Mutating a minibinder against a Parasutterella GNAT family acetyltransferase

We start with a helical minibinder of 71 residues. It lays its first and third helices against the strands of its target, a GNAT family acetyltransferase from Parasutterella. Every structure and every verdict on binding here is computed, with nothing measured.

Target sequence: MEIFDVPGLTLRHELKAGDLGRLIEFSGIYGHSNFDYPIAFEGYVAETFAEFVINPKPLNRLWMVEDEQGLVGTIGVVDRGDTAQLRWFSVRPDWRENNLGKFLFGAAMEYIQENDFQKAWLSTFSESEIAIAFYKRRGFRIMVETDVEIGGKNYHEIVMEKSFLT

Starting binder: SSEERVKKAFSLLVKAARRGGEAVEEFKEYVSSLSEKDKQLFVEYVKKYINYYEEKVKEKMQELVKKFLGQ

Here is the predicted structure of the unmutated complex.
């Protein structure tokens, strides 16, 4: 279902001038405010968005939800060939209790299935317990775990995946 | 255990691919200490999971495995 009719919110898919900066800021603020991530994390996010824009793939797709003040929620699908990577899934705190996250994730997953990707996958850090529970409830399972260092702090990075093949 | 050693080698490989420099030497030193059995298991582990990393990181991971393990 692609119909989005929430008063005060708009949904769009195409980037406009300045949007890359707004997306990086939105993701950086989420990481810092929720998990006290260092500035180096925002730098990594910037690199991933740059790749998405500079080297676009045919089935790349971005969902951006906005109100009058700016971005409220995002999710992206990155075309990896046979698989789709979910990235940049963030919802502004004042909208987390309003099912916006469920809508965005559902829309991205519907898009992935409609385009016949074999798998959907994502990376997250172990301290994102609410997000991990959200993904597990939707059929994702942990595939690989690594120890990473960002800005002098250690994190446990995990890759989660849902397969559509039997 | 072999599983623990292989997972540590993989974390060091990803770190080396992302950061370069001294992280590459740390990876090199650790994998040089592995038994031939553990090196083989590590190479199989890399093949299984390498596609979860962005192209730039994946290419560097492949380069390092070829350079230090001949694969």
């Amino acid at each position: 279902m692609e119909i989005f009719d929430v008063p005060g919110l708009t949904l769009r898919h195409e980037l406009k001038a300045g949007d890359l900066g707004r997306l990086i800021e939105f993701s950086g603020i989420y990481g810092h405010s929720n998990f006290d991530y260092p500035i180096a994390f925002e730098g990594y996010v910037a690199e991933t968005f740059a790749e998405f824009v500079i080297n676009p793939k045919p089935l790349n797709r971005l969902w951006m939800v906005e109100d009058e003040q700016g971005l409220v929620g995002t999710i992206g699908v990155v075309d990896r060939g046979d698989t789709a990577q979910l990235r940049w899934f963030s919802v502004r705190p004042d909208w987390r209790e309003n099912n916006l996250g469920k809508f965005l994730f559902g829309a991205a997953m519907e898009y992935i299935q409609e385009n016949d990707f074999q798998k959907a996958w994502l990376s997250t850090f172990s301290e994102s317990e609410i997000a991990i529970a959200f993904y597990k409830r939707r059929g994702f399972r942990i595939m690989v775990e690594t120890d990473v260092e960002i800005g002098g702090k250690n994190y446990h990075e995990i890759v989660m995946e849902k397969s559509f093949l039997t | 255990s072999s599983e623990e050693r292989v997972k540590k080698a993989f974390s060091l490989l990803v770190k080396a691919a992302r950061r370069g420099g001294e992280a590459v030497e740390e990876f090199k030193e650790y994998v040089s200490s592995l038994s031939e059995k553990d090196k083989q298991l590590f190479v199989e582990y890399v093949k299984k999971y390498i596609n979860y990393y962005e192209e730039k990181v994946k290419e560097k991971m492949q380069e390092l495995v070829k350079k230090f393990l001949g694969q």

On helix 1, the binder's Phe10 rests against target Val144 and Thr146, and Ser11 hydrogen bonds to the backbone of target Asp147. Binder Lys15 and Arg19 form salt bridges with target Glu149, as Arg18 does with target Glu157. On helix 3, Tyr45 and Tyr49 lean on target Val144, while Tyr52 nestles among target Trp121, Met143, Val159 and Glu161, hydrogen bonding to that glutamate. Beyond it, binder Glu54 hydrogen bonds to target Tyr44, and Lys56 pairs with target Glu47.

All mutations are in the binder, and we compare each mutant with its parent, the best design so far.

Glu54 to Asp, in the loop after helix 3, is predicted to favor binding. The glutamate's hydrogen bond to target Tyr44 gives way to salt bridges with target Arg80 and Arg87. The charge is the same, so the shorter side chain probably places it better. This mutant becomes the parent.

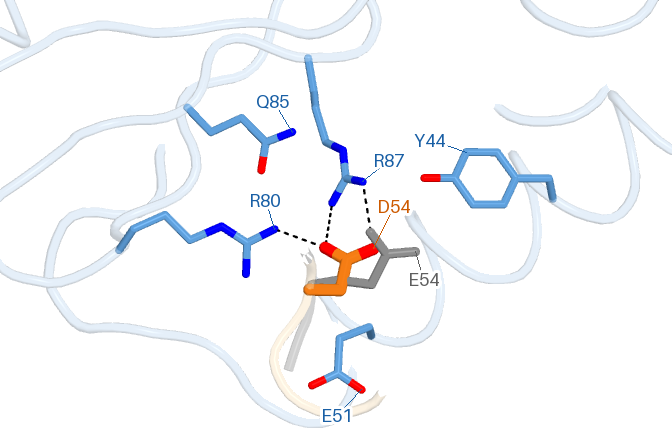
Glu54 to Asp, with the old side chain gray, the new one orange, and target Tyr44, Glu51, Arg80, Gln85 and Arg87 blue. Each close-up shows one of several predicted models, with close polar atoms joined by dashes; only those that persist from model to model count as bonds in the text.

The binder bearing Ala17 to Gly, in helix 1, is predicted to engage the target more tightly than the parent does. Neither residue makes a lasting contact with the target, so the gain is unexplained. We carry it forward alongside Asp54.

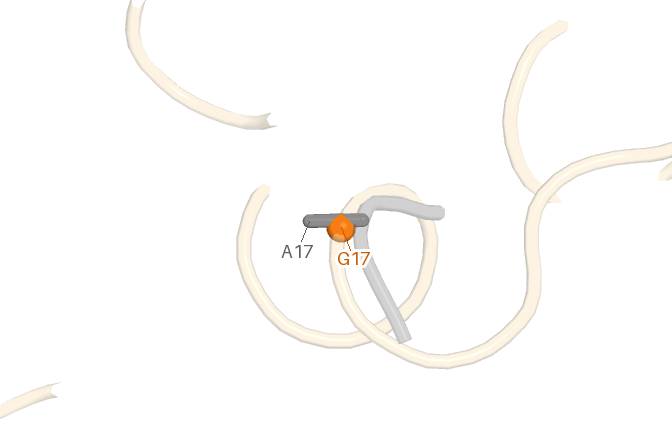
Ala17 to Gly, with no target residue near enough to draw.

Given Ser11 to Phe, Lys15 to Ile and Tyr45 to Phe, we would expect greatly diminished binding. Phe11 lies against target Thr146 and Asp147, trading serine's hydrogen bond for a backbone bond to Thr146. Lys15, which only grazes target Glu149 in this parent, gives way to an equally marginal isoleucine, and Phe45 stays on target Val144. Elsewhere, binder Phe10 leaves target Thr146, Tyr52 stops packing against target Glu161, and Tyr49 loses a hydrogen bond to the backbone of target Met143. The interface seems to shift, though we cannot blame a single mutation. The parent stays.

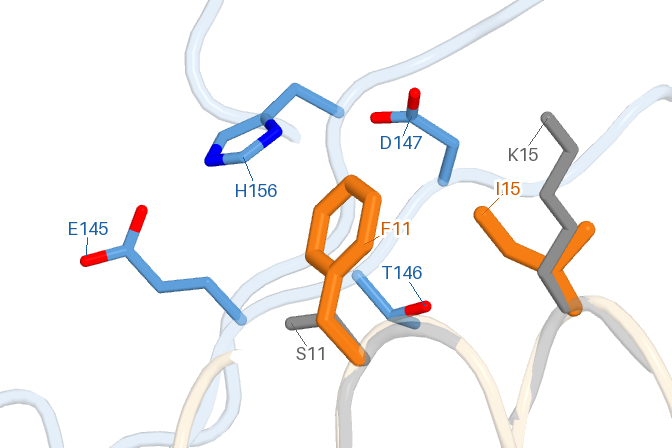
Ser11 to Phe and Lys15 to Ile near target Thr146 and Asp147, with the old binder laid onto the new pose.

Our calculations indicate that Phe27 to Leu, Tyr52 to Ile and Gln62 to Lys together strongly disfavor complex formation. The mutant cannot be placed reliably on the target. In the parent, Phe27 on helix 2 and Gln62 on helix 4 make no stable target contact, so the well-packed Tyr52 is the natural suspect, although this mutant does not isolate it.

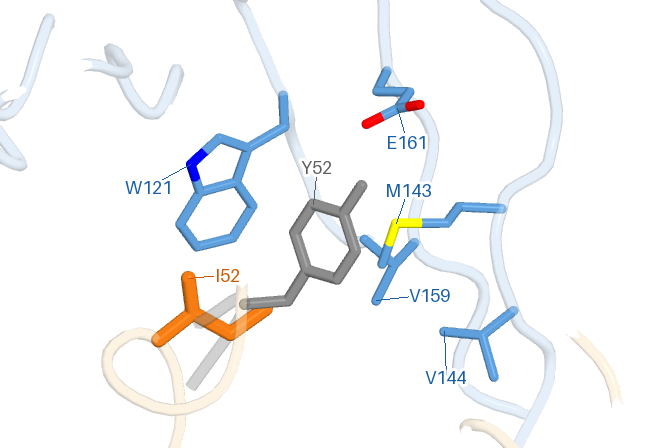
Tyr52 to Ile beside target Trp121, Met143, Val159 and Glu161.

With Glu36 to Pro, Lys39 to Arg and Tyr52 to Ile, all in helix 3, the modelled complex is likely far looser than with the parent. Again no dependable arrangement emerges. Glu36 and Lys39 have no regular partners on the target, so losing the tyrosine is a plausible cause, though proline could also disturb the helix.

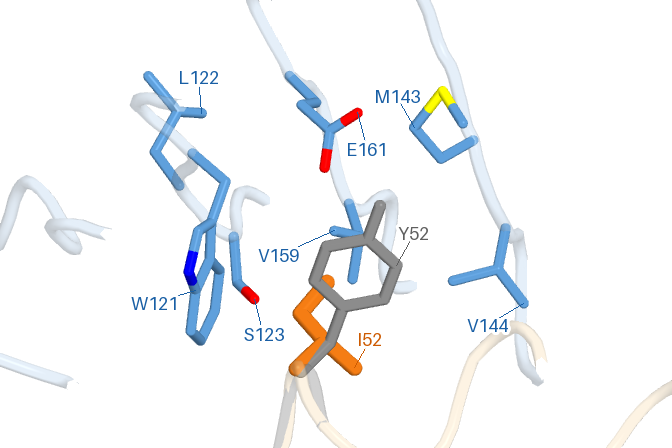
Tyr52 to Ile, laid onto the parent's pose, with target Trp121, Met143, Val159 and Glu161.

Phe10 to Val, on the binding face of helix 1, is predicted to strongly disfavor binding. The parent's ring covers target Val144 and Thr146, and without it the binder's position becomes uncertain. Valine is also hydrophobic, but probably too short to span this patch.

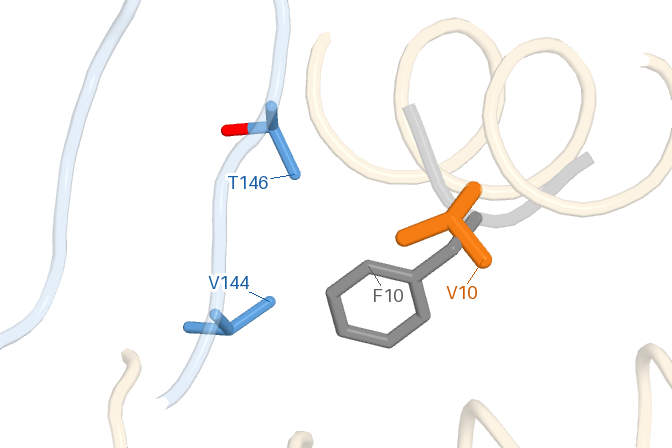
Phe10 to Val opposite target Val144 and Thr146.

The binder bearing Glu55 to Asp, in helix 4, is expected to engage the target about as tightly as the parent does. The glutamate has no consistent partner, and the aspartate only brushes target Lys57 and Arg80, apparently too lightly to matter. We keep Glu55.

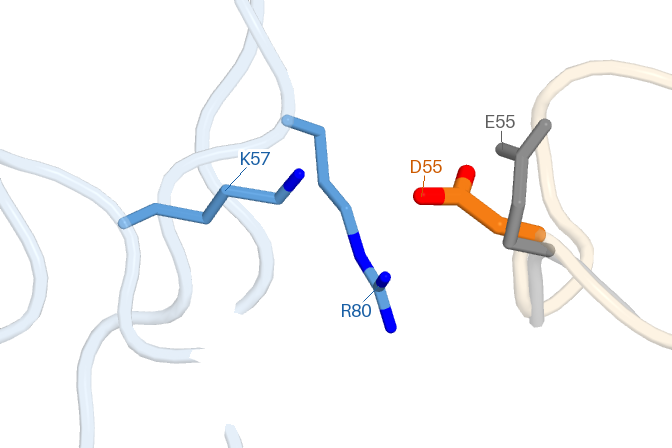
Glu55 to Asp near target Lys57 and Arg80.

Given Ser11 to Gln, we would expect diminished binding. Glutamine keeps the hydrogen bond to the backbone of target Asp147 and adds packing against that residue and Thr146. Binder Arg19 and Tyr52 also gain packing, while Tyr45 slips off target Val144. A small residue may fit best here, but the contacts do not clearly explain the loss.

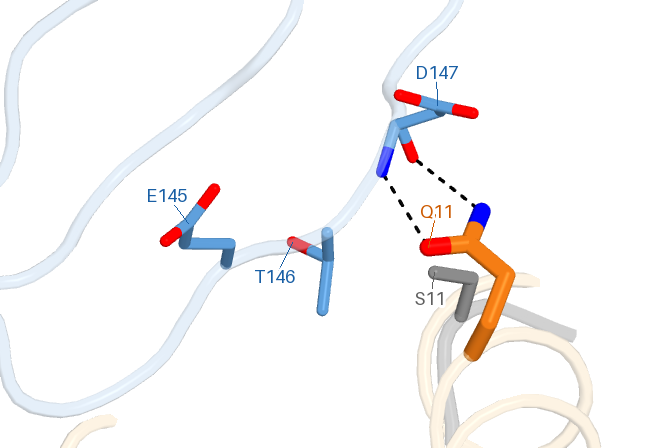
Ser11 to Gln along target Glu145, Thr146 and Asp147.

Our calculations indicate that Tyr52 to Val strongly disfavors complex formation. The binder has no well-defined placement. Valine probably cannot fill the ring's space among target Trp121, Met143 and Val159, and it has no hydroxyl to offer target Glu161.

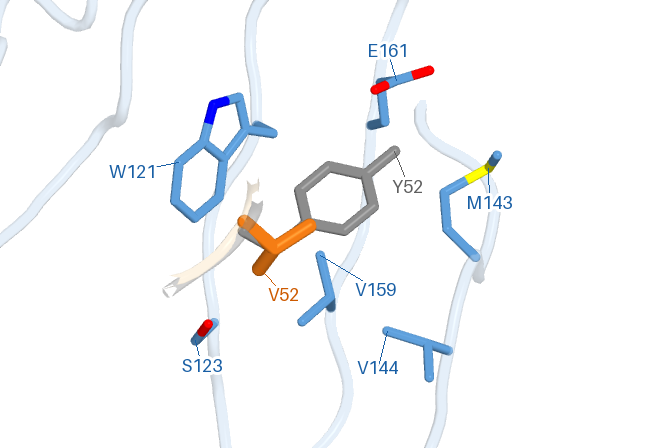
Tyr52 to Val, laid onto the parent's pose, with target Trp121, Met143, Val159 and Glu161.

With Arg18 to Val, the modelled complex is likely much looser than with the parent. Arginine reaches from helix 1 to form a salt bridge with target Glu157. Valine, short and uncharged, finds no lasting contact, which suggests that the bridge matters.

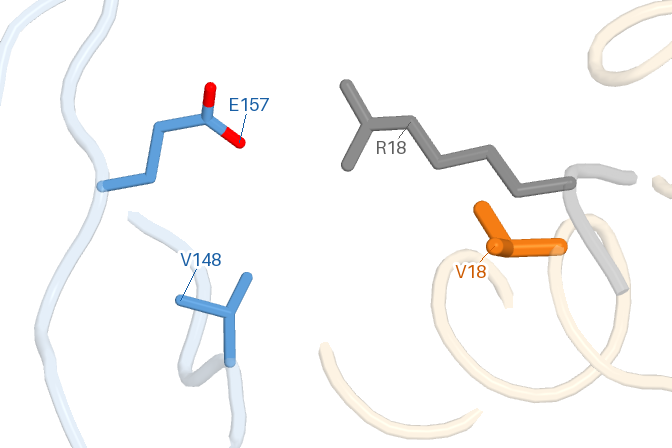
Arg18 to Val opposite target Val148 and Glu157.

Arg18 to Asp is predicted to disfavor binding. The bridge to target Glu157 disappears again, and aspartate finds no partner. Yet reversing the charge costs less than valine does, perhaps because binder Arg19 and Tyr52 gain packing on target Glu149 and Val144, respectively.

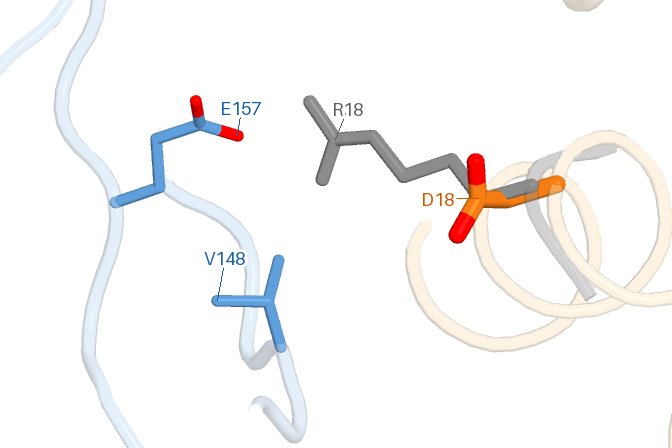
Arg18 to Asp opposite target Val148 and Glu157.

The binder bearing Asp54 to Met is expected to engage the target far less tightly than the parent does. The loop loses its bridges to target Arg80 and Arg87, and methionine merely skims target Thr48, Glu51 and Arg87. This basic patch appears to call for a negative charge.

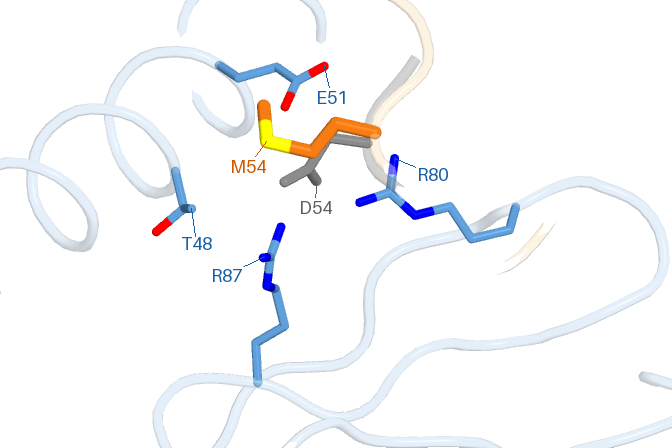
Asp54 to Met near target Thr48, Glu51, Arg80 and Arg87.

Given Tyr52 to Ile alone, we would expect greatly diminished binding. Without the ring and its hydrogen bond to target Glu161, no reliable complex emerges. This mutation is therefore enough to account for both earlier triple mutants containing it, though their other mutations need not be harmless.

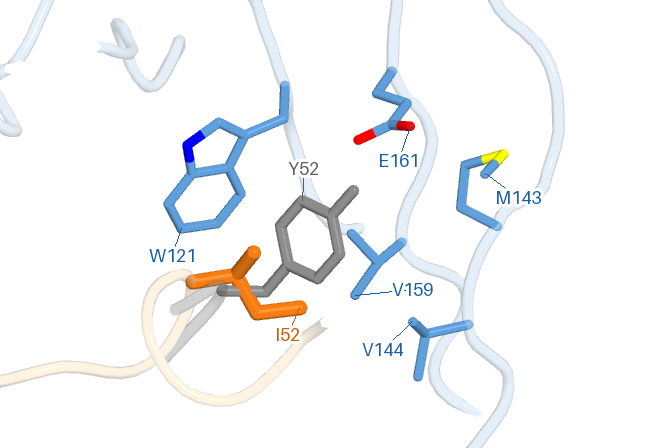
Tyr52 to Ile among target Trp121, Met143, Val159 and Glu161.

Our calculations indicate that Arg18 to Tyr, Arg19 to Trp and Tyr52 to Trp together strongly disfavor complex formation. The binder's placement is uncertain. The charges that pair with target Glu157 and Glu149 are gone, and tryptophan may be too bulky for the tyrosine's site, but we cannot separate these effects.

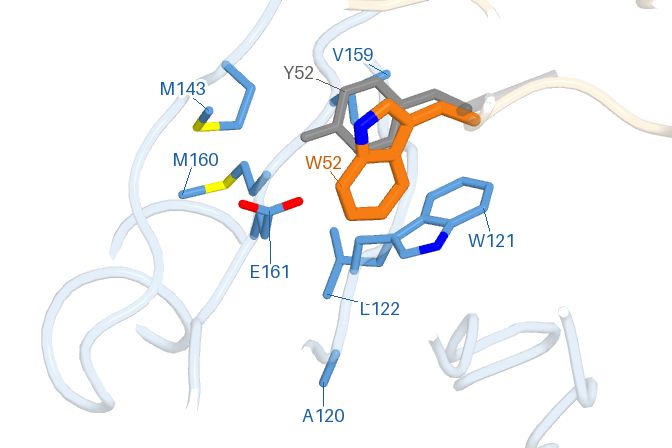
Tyr52 to Trp, laid onto the parent's pose, with target Trp121, Met143, Val159 and Glu161.

With Tyr52 to Asn, the modelled complex is likely far looser than with the parent. We again get no trustworthy arrangement. Asparagine can form hydrogen bonds, but probably lacks both the reach for target Glu161 and the surface to cover its hydrophobic neighbors.

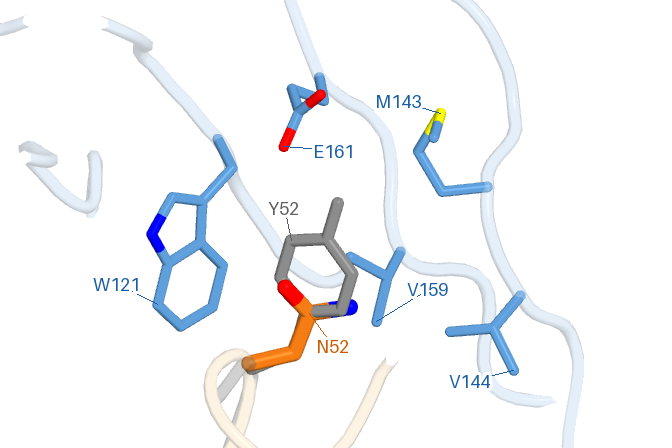
Tyr52 to Asn, laid onto the parent's pose, with target Trp121, Met143, Val159 and Glu161.

Lys56 to Arg, in helix 4, has a roughly neutral predicted influence on binding. Both residues form a salt bridge with target Glu47, so either positive side chain seems to serve. We keep lysine.

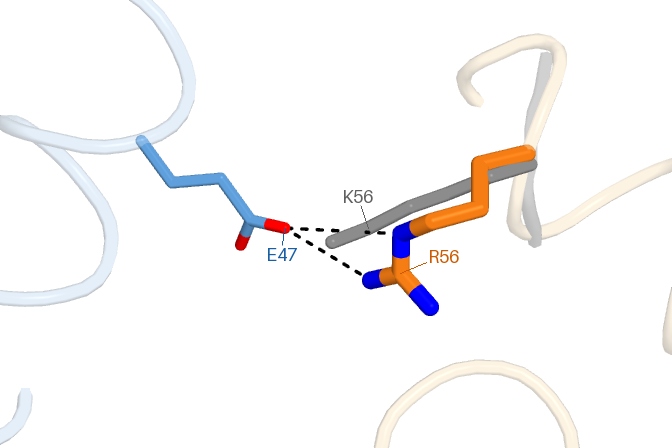
Lys56 to Arg beside target Glu47.

The binder bearing Asn51 to His, in helix 3, is predicted to engage the target about as tightly as the parent does. Asparagine only grazes target Trp121, and histidine grazes both Trp121 and Glu161. The position seems peripheral, and the parent stays.

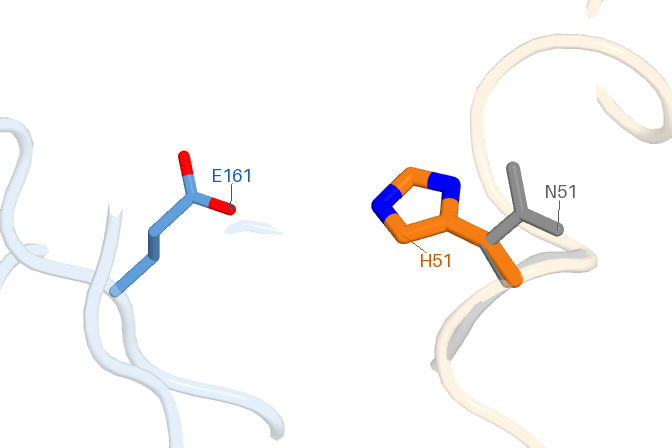
Asn51 to His near target Glu161.

Given Arg19 to Met, Tyr49 to His and Asp54 to Val, we would expect diminished binding. Met19 gives up the bridge to target Glu149, and Val54 those to target Arg80 and Arg87. His49 stays on target Val144 but loses tyrosine's packing and hydrogen bond with target Met143. The missing charges are a likely cause, though no mutation is isolated.

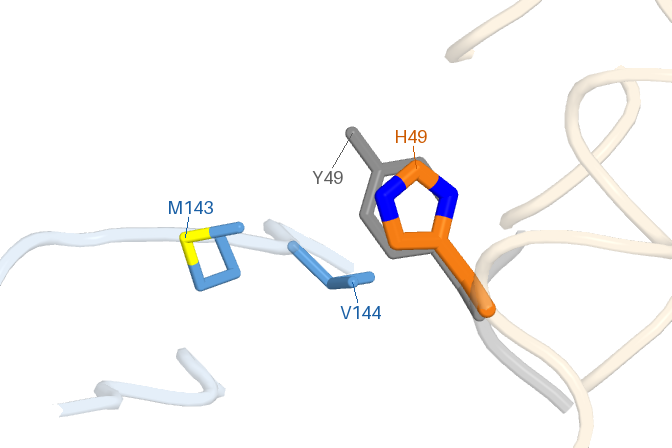
Tyr49 to His beside target Met143 and Val144.

Our calculations indicate that Lys15 to Ala, Arg19 to Lys and Tyr49 to His together favor complex formation. Ala15 sheds only a faint contact with target Glu149, while Lys19 keeps the salt bridge to that glutamate and adds a hydrogen bond to its backbone. His49 no longer packs against target Met143, but retains the bond to its backbone and the contact with Val144. Binder Tyr52 gains packing on target Val144 as Tyr45 loses it. Lysine's extra bond may help, but the credit belongs to the set, and we keep all three.

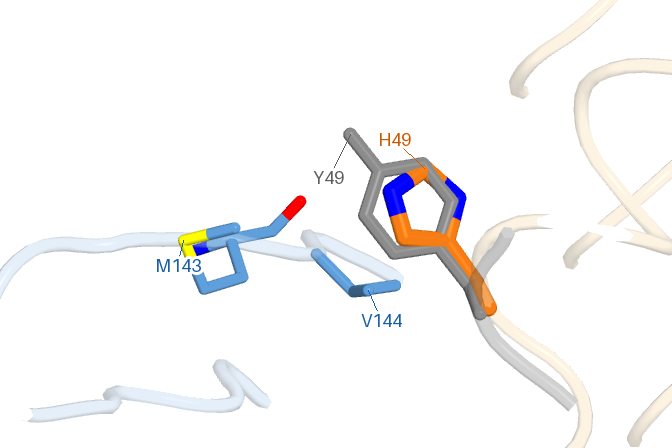
Tyr49 to His beside target Met143 and Val144.

That mutant is our best design, predicted to bind far better than the start. It carries Lys15 to Ala, Ala17 to Gly, Arg19 to Lys, Tyr49 to His and Glu54 to Asp.

Final binder: SSEERVKKAFSLLVAAGRKGGEAVEEFKEYVSSLSEKDKQLFVEYVKKHINYYDEKVKEKMQELVKKFLGQ

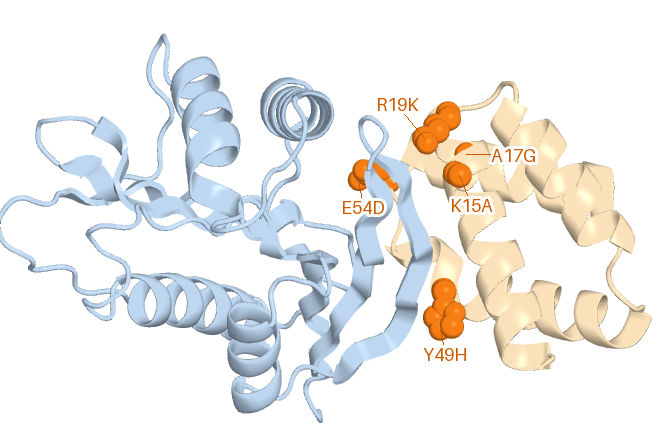
The final complex, with the target pale blue, the binder pale orange, and side chains that differ from the start as orange spheres.

So what does this target want? The predictions favor two aromatic anchors on its strands: binder Tyr52 among target Trp121, Met143, Val144, Val159 and Glu161, and binder Phe10 over target Val144 and Thr146. In the favored design, a small Ser11 and a His49 hydrogen bond to the target backbone at Asp147 and Met143, respectively. Around them, the predictions favor matched charges: Arg18 for target Glu157, Lys19 for target Glu149, and a short, acidic Asp54 for target Arg80 and Arg87, which in the final complex also bonds to target Tyr44. They favor Gly17 too, for reasons unknown. They disfavor replacing either anchor with a smaller side chain, enlarging Ser11, or removing the positive charge at binder position 18 or the negative one at 54.